# Mutating a minibinder against proteasome subunit beta

A methionine on a target helix offers a flexible, oily surface to a binding partner, with a charged arginine nearby and strands and loops beyond. This site belongs to proteasome subunit beta from Stackebrandtia nassauensis, and our binder is a 94-residue miniprotein.

Target sequence: TTIVALRCNEGVVMAGDRRATQGNMISLRDIQKVFPADAYSLIGIAGTAGLGVEMIRLFQAELEHFEKLEGNALSLHGKANKLANMIRGNLGIAMQGLAVLPLFAGFDTDAPDAASAGRIFSYDVVGGIYEEREYDAIGSGSIFAKSALKKRFQSEVDATEATRLAIEALYDAADDDSATGGPDLTRKLFPTVFTATADGAKRVPDAEIEAVSRAVVAARLENPGG

Starting binder: HDEDREERIAKFFRLMRKLFKENGVNFDLNDPAFQQLLLSLAKIYVEKGSISKSDVEEVYRKYLDDGDEELLDEFIRVFQKFSSEYGFKFSKNQ

Modelled complex:
């Protein structure tokens, strides 16, 4: 698994691979790992897949419940803190070997402008919260994705360029991590990509992601290092 | 008491995480398997009051299973530094 998040001029982009493994074997080729958490925020998961989806659904429900009771959404930092508390509350399950680690990103509607509104939060298994200003990654392929982004990320990229950089980082992670799925041209399986901007959390259309992914593959056929 | 045990496990985990962040350049804190490895060692320490070299090797291979003896040796070296800095019991020969 590899999940990446990148800040961009319009907010934030999050992308994830599609592979689930059991031991040395691929169990699923088309799993979704990145989801909207609410209208302006995104969540990706690594670790135990079934428990990860349950955590996302509970988090979505808690954010919705808060908004219905209070008449307004939690701040983005407040949402990040709520997720940290959920992780800490799951420590008993984590100690049984069933840990789930999310990557959380969103558009801060309280920010003075869009260029400063994209925020990224990662966590540890005991509920520690860590904010990154440019990009972050989680999962077994995260070290490879972060190495790729360290070389290529620039601070003033738009969402289209950030999406391309995310797909390239996932491509590089898949090249070195067997638990991360690369682009599958014959099955038409490509990364899941969401953006969170002033227009809200939106899935980038599959046709657009296919086009970007095919362009990345084509470029690597001519220049394998990118 | 379960809450107290969990809090001691979390505290030991945070100390190990800090040490590996400062000294373990080849280990990825954003990998759930690595965090699971550290959490399992924290549980062993809180339950037994000590950690042996064989405990570390067994748990490492369970979660990372990379077959890379140099990385395992590096993990043990960082863990030994943690033992000496924080004064907890680490048995080198067991």
């Amino acid at each position: 698994t590899t999940i990446v998040a990148l800040r961009c001029n319009e907010g934030v982009v999050m992308a994830g691979d599609r592979r689930a493994t059991q031991g040395n074997m691929i169990s699923l080729r088309d799993i979704q790992k990145v989801f909207p958490a609410d209208a302006y925020s995104l969540i990706g998961i690594a670790g135990t897949a079934g428990l990860g989806v349950e955590m996302i659904r509970l988090f979505q429900a808690e954010l919705e419940h808060f908004e219905k009771l209070e008449g307004n959404a939690l701040s983005l930092h407040g949402k990040a803190n709520k997720l940290a508390n959920m992780i800490r509350g799951n420590l008993g399950i984590a100690m049984q070997g069933l840990a789930v680690l999310p990557l959380f990103a969103g558009f801060d509607t309280d920010a003075p402008d869009a260029a400063s509104a994209g925020r990224i939060f990662s966590y540890d298994v005991v509920g520690g919260i860590y904010e990154e200003r440019e990009y972050d990654a989680i999962g077994s392929g995260s070290i490879f994705a972060k190495s790729a982004l360290k070389k290529r990320f620039q601070s003033e990229v738009d969402a289209t360029e950030a999406t391309r950089l995310a797909i390239e980082a996932l491509y590089d992670a898949a090249d070195d991590d067997s638990a991360t799925g690369g682009p599958d041209l014959t099955r038409k399986l490509f990364p899941t990509v969401f953006t969170a901007t002033a227009d809200g959390a939106k899935r980038v259309p599959d046709a657009e992601i296919e086009a970007v992914s095919r362009a990345v593959v084509a470029a690597r056929l001519e220049n394998p290092g990118g | 008491h379960d809450e107290d045990r969990e809090e001691r496990i979390a505290k030991f985990f945070r100390l190990m995480r800090k040490l590996f962040k400062e000294n373990g350049v080849n280990f990825d804190l954003n990998d759930p398997a690595f965090q699971q490895l550290l959490l399992s060692l924290a549980k062993i320490y809180v339950e037994k009051g000590s950690i042996s070299k064989s405990d570390v090797e067994e748990v490492y291979r369970k979660y990372l299973d990379d077959g890379d003896e140099e990385l395992l040796d590096e993990f043990i070296r960082v863990f030994q530094k943690f033992s000496s800095e924080y004064g907890f019991k680490f048995s080198k020969n067991q």

All structures and outcomes here are computed rather than measured, and real binding may differ. Each variant carries mutations in the binder and is compared with the parent, the best design so far.

## Aspartate in place of Asn30, tyrosine in place of Leu39

Is this variant predicted to be better, worse or tied?

Result: Far worse, with no reliable docked structure. In the parent, the loop residue Asn30 hydrogen-bonds to the target's Asp136, while Leu39 in helix 2 nestles against target Leu91, Ala94, Met95 and Val125. Aspartate might repel Asp136 and tyrosine might crowd the hydrophobic patch, but we cannot separate the two.

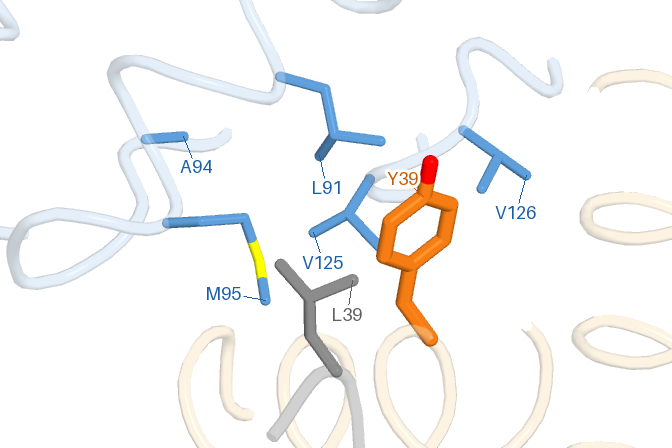
Tyrosine in place of Leu39 near target Leu91, Ala94, Met95 and Val125, with the old side chain gray, the new one orange and target residues blue. Here and below, any dashes link polar atoms that lie close in one sampled model; the text follows the consensus of the predictions, so the two can differ.

## Asparagine in place of Gln35, alanine in place of Gln36

Does this pair improve predicted affinity over the parent?

Result: Yes, predicted affinity improves, and this variant becomes the parent. In helix 2, Asn35 keeps glutamine's contacts with target Leu101 and Val125, including the hydrogen bond to the Val125 backbone, but leaves Asp124. Ala36 gives up hydrogen bonds to the backbone of target Ala94 and Ala99, and only grazes Ala99. Shorter side chains may let the helix settle more comfortably, though neither mutation can take the credit alone.

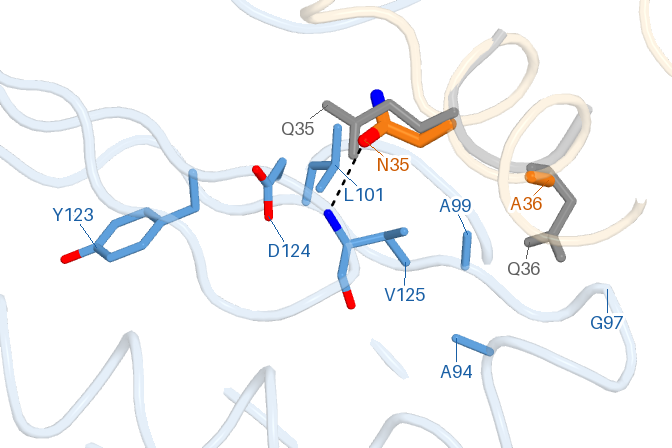
Asparagine and alanine in place of Gln35 and Gln36, near target Ala94, Ala99, Leu101 and Val125.

## Valine in place of Ile9, isoleucine in place of Tyr63

How do these mutations change predicted affinity?

Result: They probably leave it about unchanged, so the parent stays. Val9 in helix 1 rests on the target's Met95 as isoleucine does, and position 63 in helix 3 loses only a glancing contact with target Gly97. Elsewhere, binder Glu6 loses packing while Asp28 gains some.

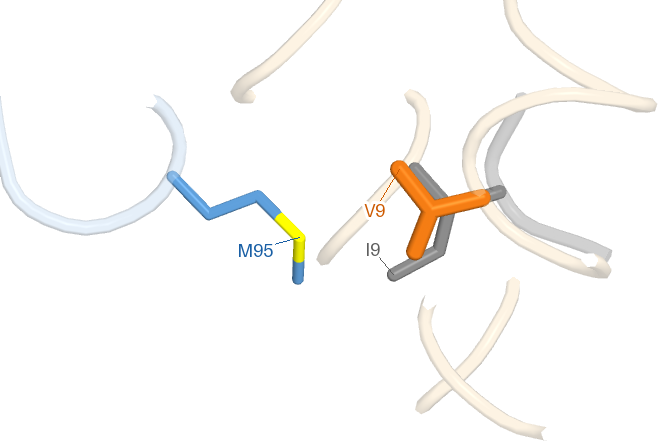
Valine in place of Ile9, beside target Met95.

## Phenylalanine in place of Ile9, tyrosine in place of Arg17

Better, worse or tie: which prediction fits?

Result: Far worse, and the complex is too uncertain to read. The parent's Ile9 touches target Met95, while Arg17, also in helix 1, forms a salt bridge with target Asp124 and a hydrogen bond with Tyr130. Either new ring could disturb the fit.

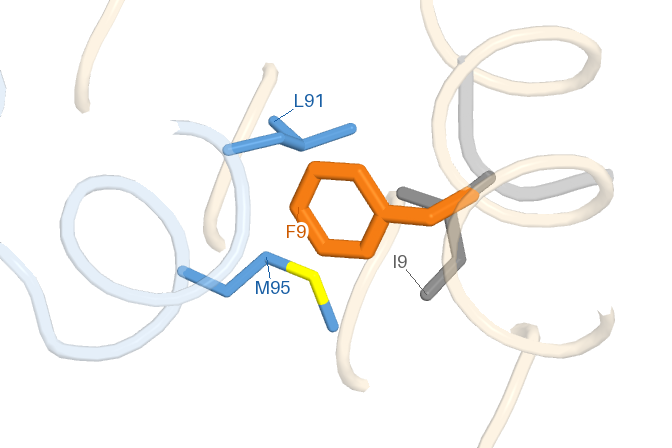
Phenylalanine in place of Ile9, near target Leu91 and Met95.

## Glutamate in place of Leu39

Is this variant expected to bind more tightly than the parent?

Result: No, predicted affinity is much poorer, with no dependable binding position. Leucine sits among the target's nonpolar Leu91, Ala94, Met95 and Val125. A carboxylate there would probably shed water without finding a compensating partner.

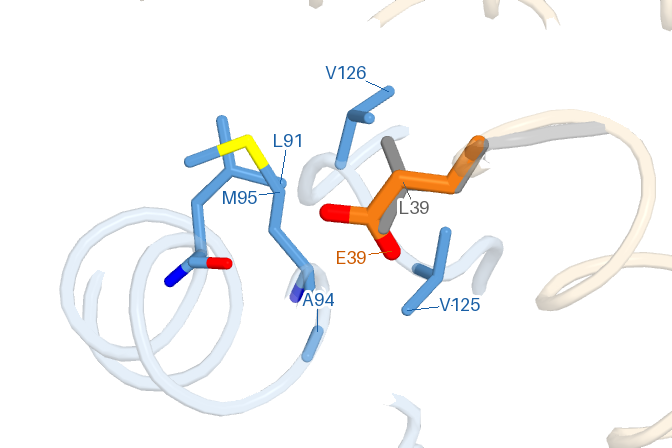
Glutamate in place of Leu39, laid onto the parent's pose near target Leu91, Ala94, Met95 and Val125.

## Glutamate in place of Asp31

What does one extra methylene do to predicted affinity?

Result: It probably lowers it sharply, and the docking becomes uncertain. The loop residue Asp31 simply lies against target Gly139, which hardly explains so large a loss. Perhaps aspartate helps shape the turn into helix 2.

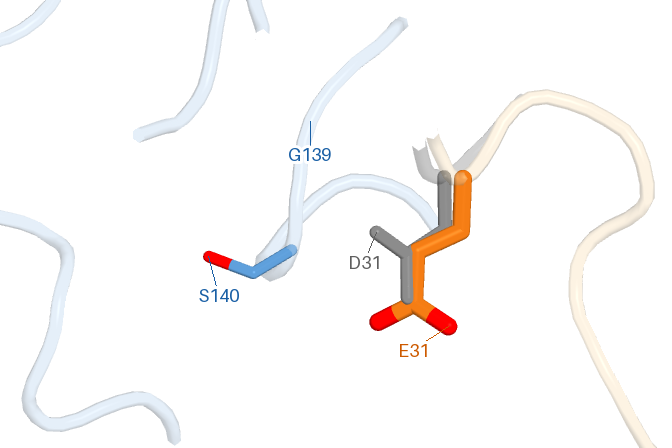
Glutamate in place of Asp31, near target Gly139 and Ser140.

## Tyrosine in place of Glu6, aspartate in place of Glu7

Which tag does the prediction earn: better, worse or tie?

Result: Tie, so the parent stays. In helix 1, Tyr6 gives up the salt bridge to the target's Arg88, keeps packing on Leu91 and Met95, and adds Gly92. Asp7 preserves its own position's bridge to Arg88. Added packing may offset the lost charge pair.

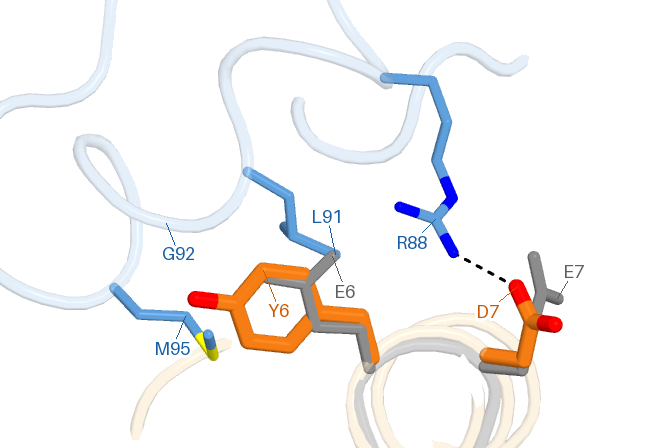
Tyrosine and aspartate in place of Glu6 and Glu7, near target Arg88, Leu91, Gly92 and Met95.

## Threonine in place of Phe13, lysine in place of Arg17

Does this pair give better modelled affinity than the parent has?

Result: No, modelled affinity is far poorer, and no trustworthy complex emerges. In the parent's helix 1, Phe13 covers target Asp124, Val125 and Val126, while Arg17 engages Asp124 and Tyr130. Both mutations remove a flat group, and either could be responsible.

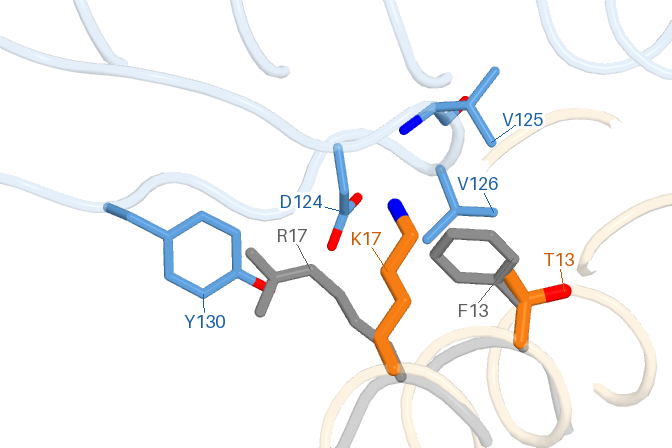
Threonine and lysine in place of Phe13 and Arg17, laid onto the parent's pose near target Asp124, Val125, Val126 and Tyr130.

## Threonine in place of Asp31

How does this mutation move predicted affinity?

Result: It probably lowers it. Threonine touches target Gly139 just as aspartate does, so the contacts offer no explanation. Since glutamate also fares poorly, the loop may need aspartate's particular combination of length and charge.

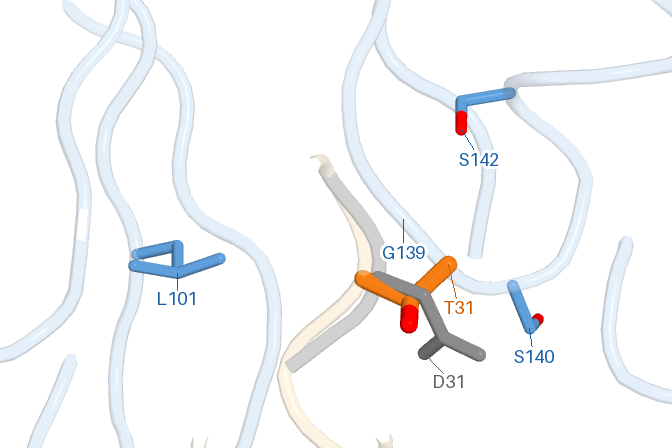
Threonine in place of Asp31, near target Leu101, Gly139, Ser140 and Ser142.

## Alanine in place of Pro32

Should we expect better, worse or a tie?

Result: Far worse in the prediction, with no settled placement on the target. Pro32, at the start of helix 2, fits against target Ala46, Gly47, Leu101 and Gly139. Its ring probably supplies both a matching shape and a rigid backbone.

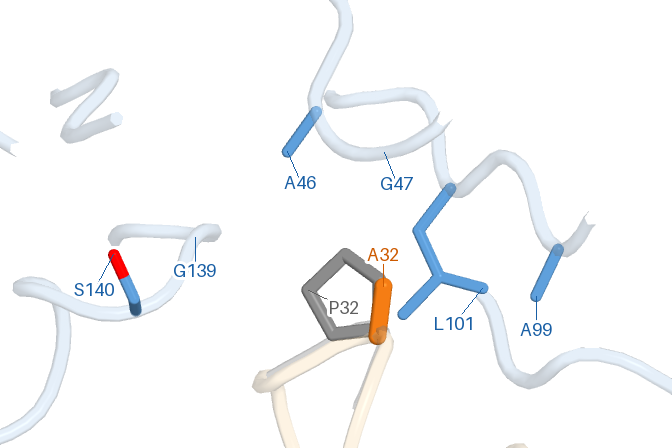
Alanine in place of Pro32, laid onto the parent's pose near target Ala46, Gly47, Leu101 and Gly139.

## Lysine in place of Arg17

Does lysine alone improve predicted affinity?

Result: No, predicted affinity falls steeply, and the binder cannot be placed reliably. Lysine keeps the positive charge that pairs with target Asp124, so charge is evidently not enough. Arginine's flat end may pack against Asp124 and Tyr130 in a way lysine cannot.

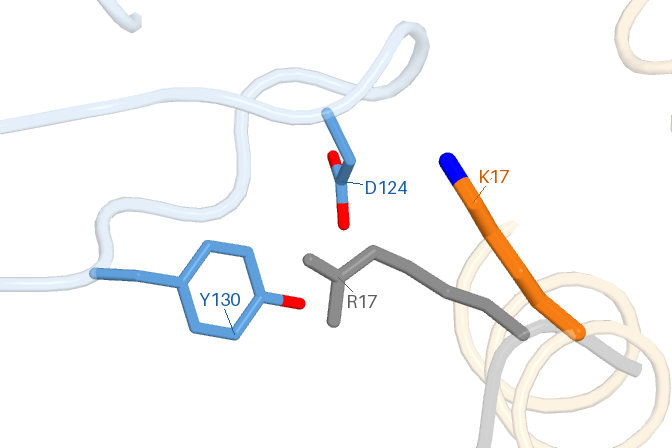
Lysine in place of Arg17, near target Asp124 and Tyr130.

## Threonine in place of Phe13

What happens to computed affinity with this mutation alone?

Result: It probably drops a long way, again without a credible complex. Threonine seems too small and polar to replace the ring lying over target Asp124, Val125 and Val126. Each half of the earlier pair is therefore damaging by itself.

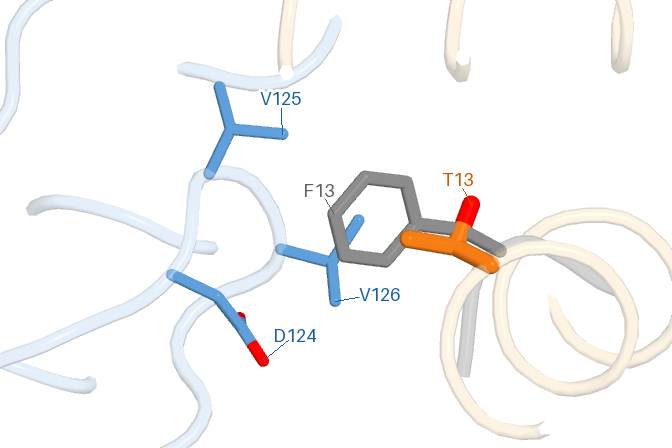
Threonine in place of Phe13, laid onto the parent's pose near target Asp124, Val125 and Val126.

## Tryptophan in place of Glu6

Is the predicted verdict better, worse or tie?

Result: Far worse. Trp6 packs on target Leu91, Gly92 and Met95, as tyrosine does, but now the binder's Glu7 also loses its salt bridge to Arg88. The larger ring may push its neighbour out of reach, leaving that target charge unpaired.

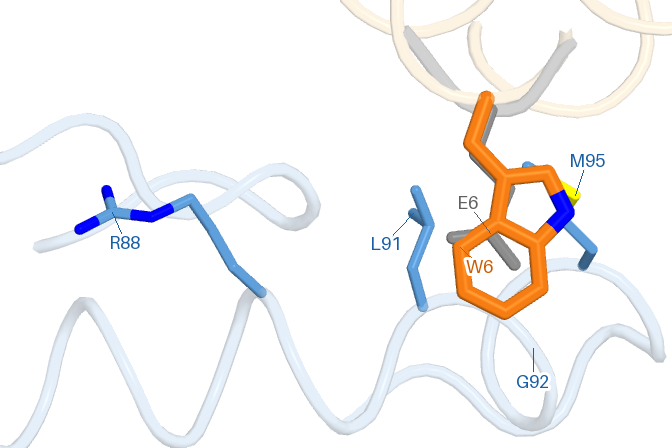
Tryptophan in place of Glu6, near target Arg88, Leu91, Gly92 and Met95.

## Asparagine in place of Asp28

Does this variant surpass the parent in predicted affinity?

Result: Yes, predicted affinity is better, and it becomes the parent. This loop residue keeps its hydrogen bond to target Ser142 but trades its contacts with Ile143 for a hydrogen bond to the Gly139 backbone. Binder Pro32 also gains packing on target Ala99. An amide can donate hydrogen bonds where a carboxylate only accepts them, which plausibly suits this backbone.

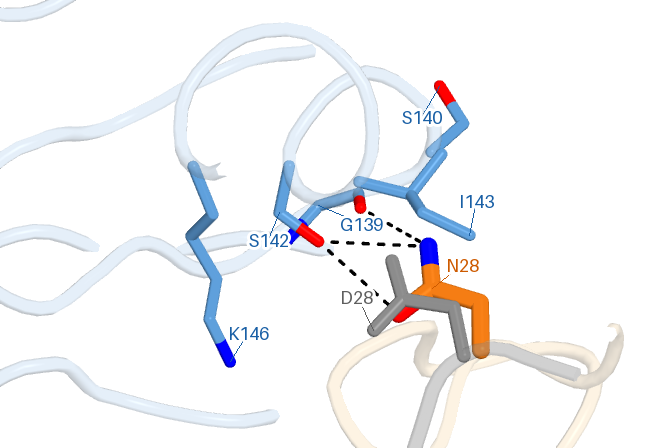
Asparagine in place of Asp28, near target Gly139, Ser142 and Ile143.

## Tyrosine in place of Arg17

How does tyrosine alone change predicted affinity?

Result: It probably leaves it about the same, and the parent stays. Tyr17 loses the salt bridge and hydrogen bond but still packs on target Asp124 and Tyr130, suggesting that a flat group matters more than charge. This casts suspicion on Phe9 in the earlier pairing, although the parent has since changed.

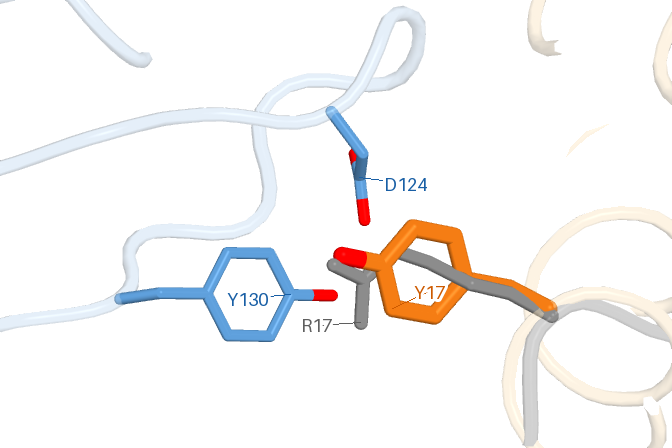
Tyrosine in place of Arg17, beside target Asp124 and Tyr130.

## Serine in place of Glu6, isoleucine in place of Pro32

Better, worse or tie: what is the prediction here?

Result: Far worse, with no convincing docked arrangement. Serine lacks the charge that pairs Glu6 with target Arg88, and isoleucine replaces the ring fitted against target Ala46, Gly47, Ala99, Leu101 and Gly139. The alanine result makes losing proline a suspect, but this variant does not isolate it.

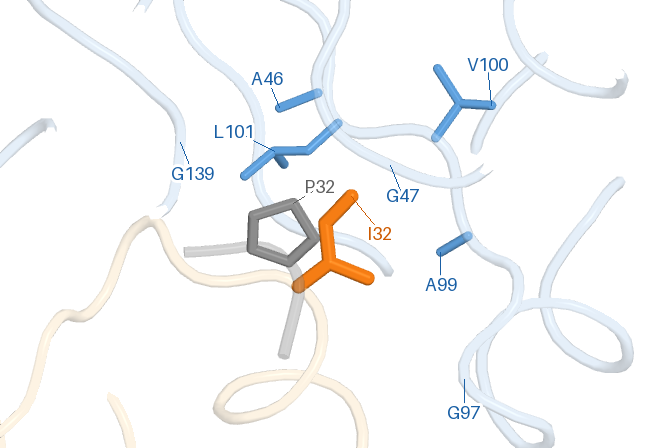
Isoleucine in place of Pro32, near target Ala46, Gly47, Ala99, Leu101 and Gly139.

## Lysine in place of Asn30

Does lysine bring better expected affinity than the parent has?

Result: No, expected affinity is about equal, so Asn30 stays. Lysine forms a salt bridge with target Asp136 and a hydrogen bond with Ser122, and keeps the backbone bond to Gly139. However, it loses the bond to target Ala137 and approaches the like charge of Lys146, while binder Pro32 leaves Gly139. Gains and losses may cancel.

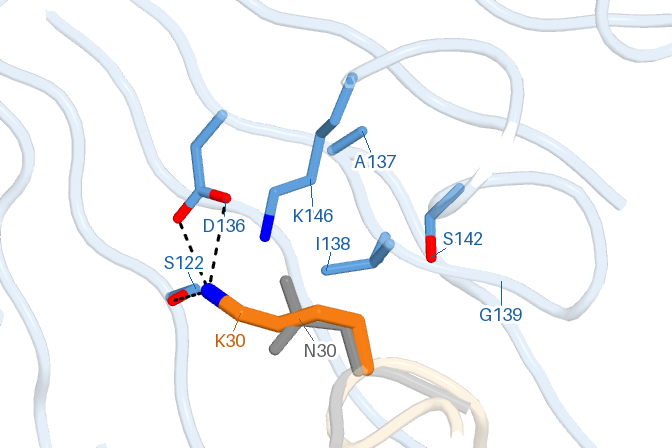
Lysine in place of Asn30, near target Ser122, Asp136, Gly139 and Lys146.

## Leucine in place of Ala10, glutamine in place of Asn35

How does this pair affect predicted affinity?

Result: It probably lowers it. In helix 1, Leu10 reaches beyond target Val126 to Arg88 and Leu91, and Gln35 regains Asp124. Yet the binder's Arg17, Asn30 and Pro32 all lose packing. The added bulk may shift the binder, though we cannot say which mutation is responsible.

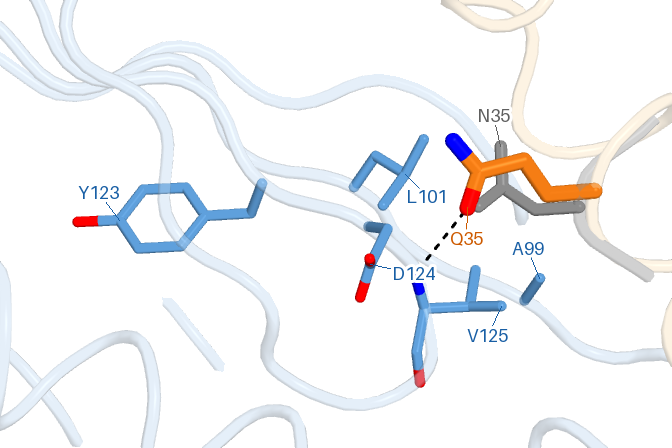
Glutamine in place of Asn35, near target Leu101, Asp124 and Val125.

## What this target wants

The best design carries asparagine in place of Asp28, asparagine in place of Gln35 and alanine in place of Gln36. It is predicted to be far better than the start, with a confidently modelled interface.

Final binder: HDEDREERIAKFFRLMRKLFKENGVNFNLNDPAFNALLLSLAKIYVEKGSISKSDVEEVYRKYLDDGDEELLDEFIRVFQKFSSEYGFKFSKNQ

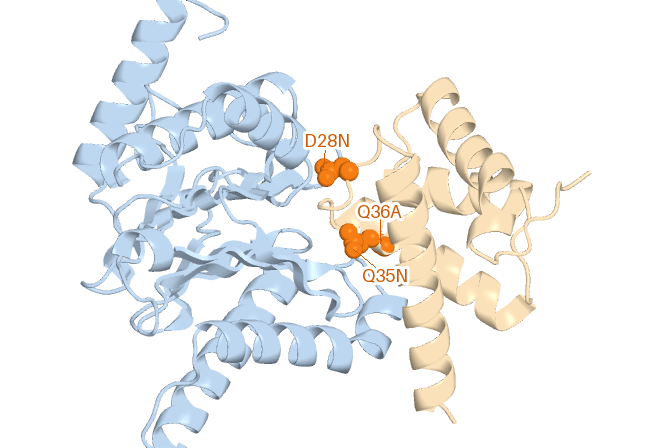
The final complex, with the target pale blue, the binder pale orange and side chains that differ from the start as orange spheres.

The predictions favor a nonpolar centre, with binder Leu39 against the target's Met95 patch and Phe13 over Val125 and Val126. They favor a flat group, arginine or tyrosine, at binder position 17 beside target Asp124 and Tyr130, and an acid at position 6 or 7 paired with target Arg88.

Along the target's Asp136 to Ser142 stretch, they favor hydrogen-bond donors on the binder, with asparagine at 28 and asparagine or lysine at 30, followed by an intact Asp31 and Pro32. The compact pair Asn35 and Ala36 does better than the original glutamines.

They argue against glutamate at binder position 39, threonine at 13, lysine at 17, tryptophan at 6, and the replacements tried at 31 and 32. In these models, extra contact is no help if it costs the fit elsewhere.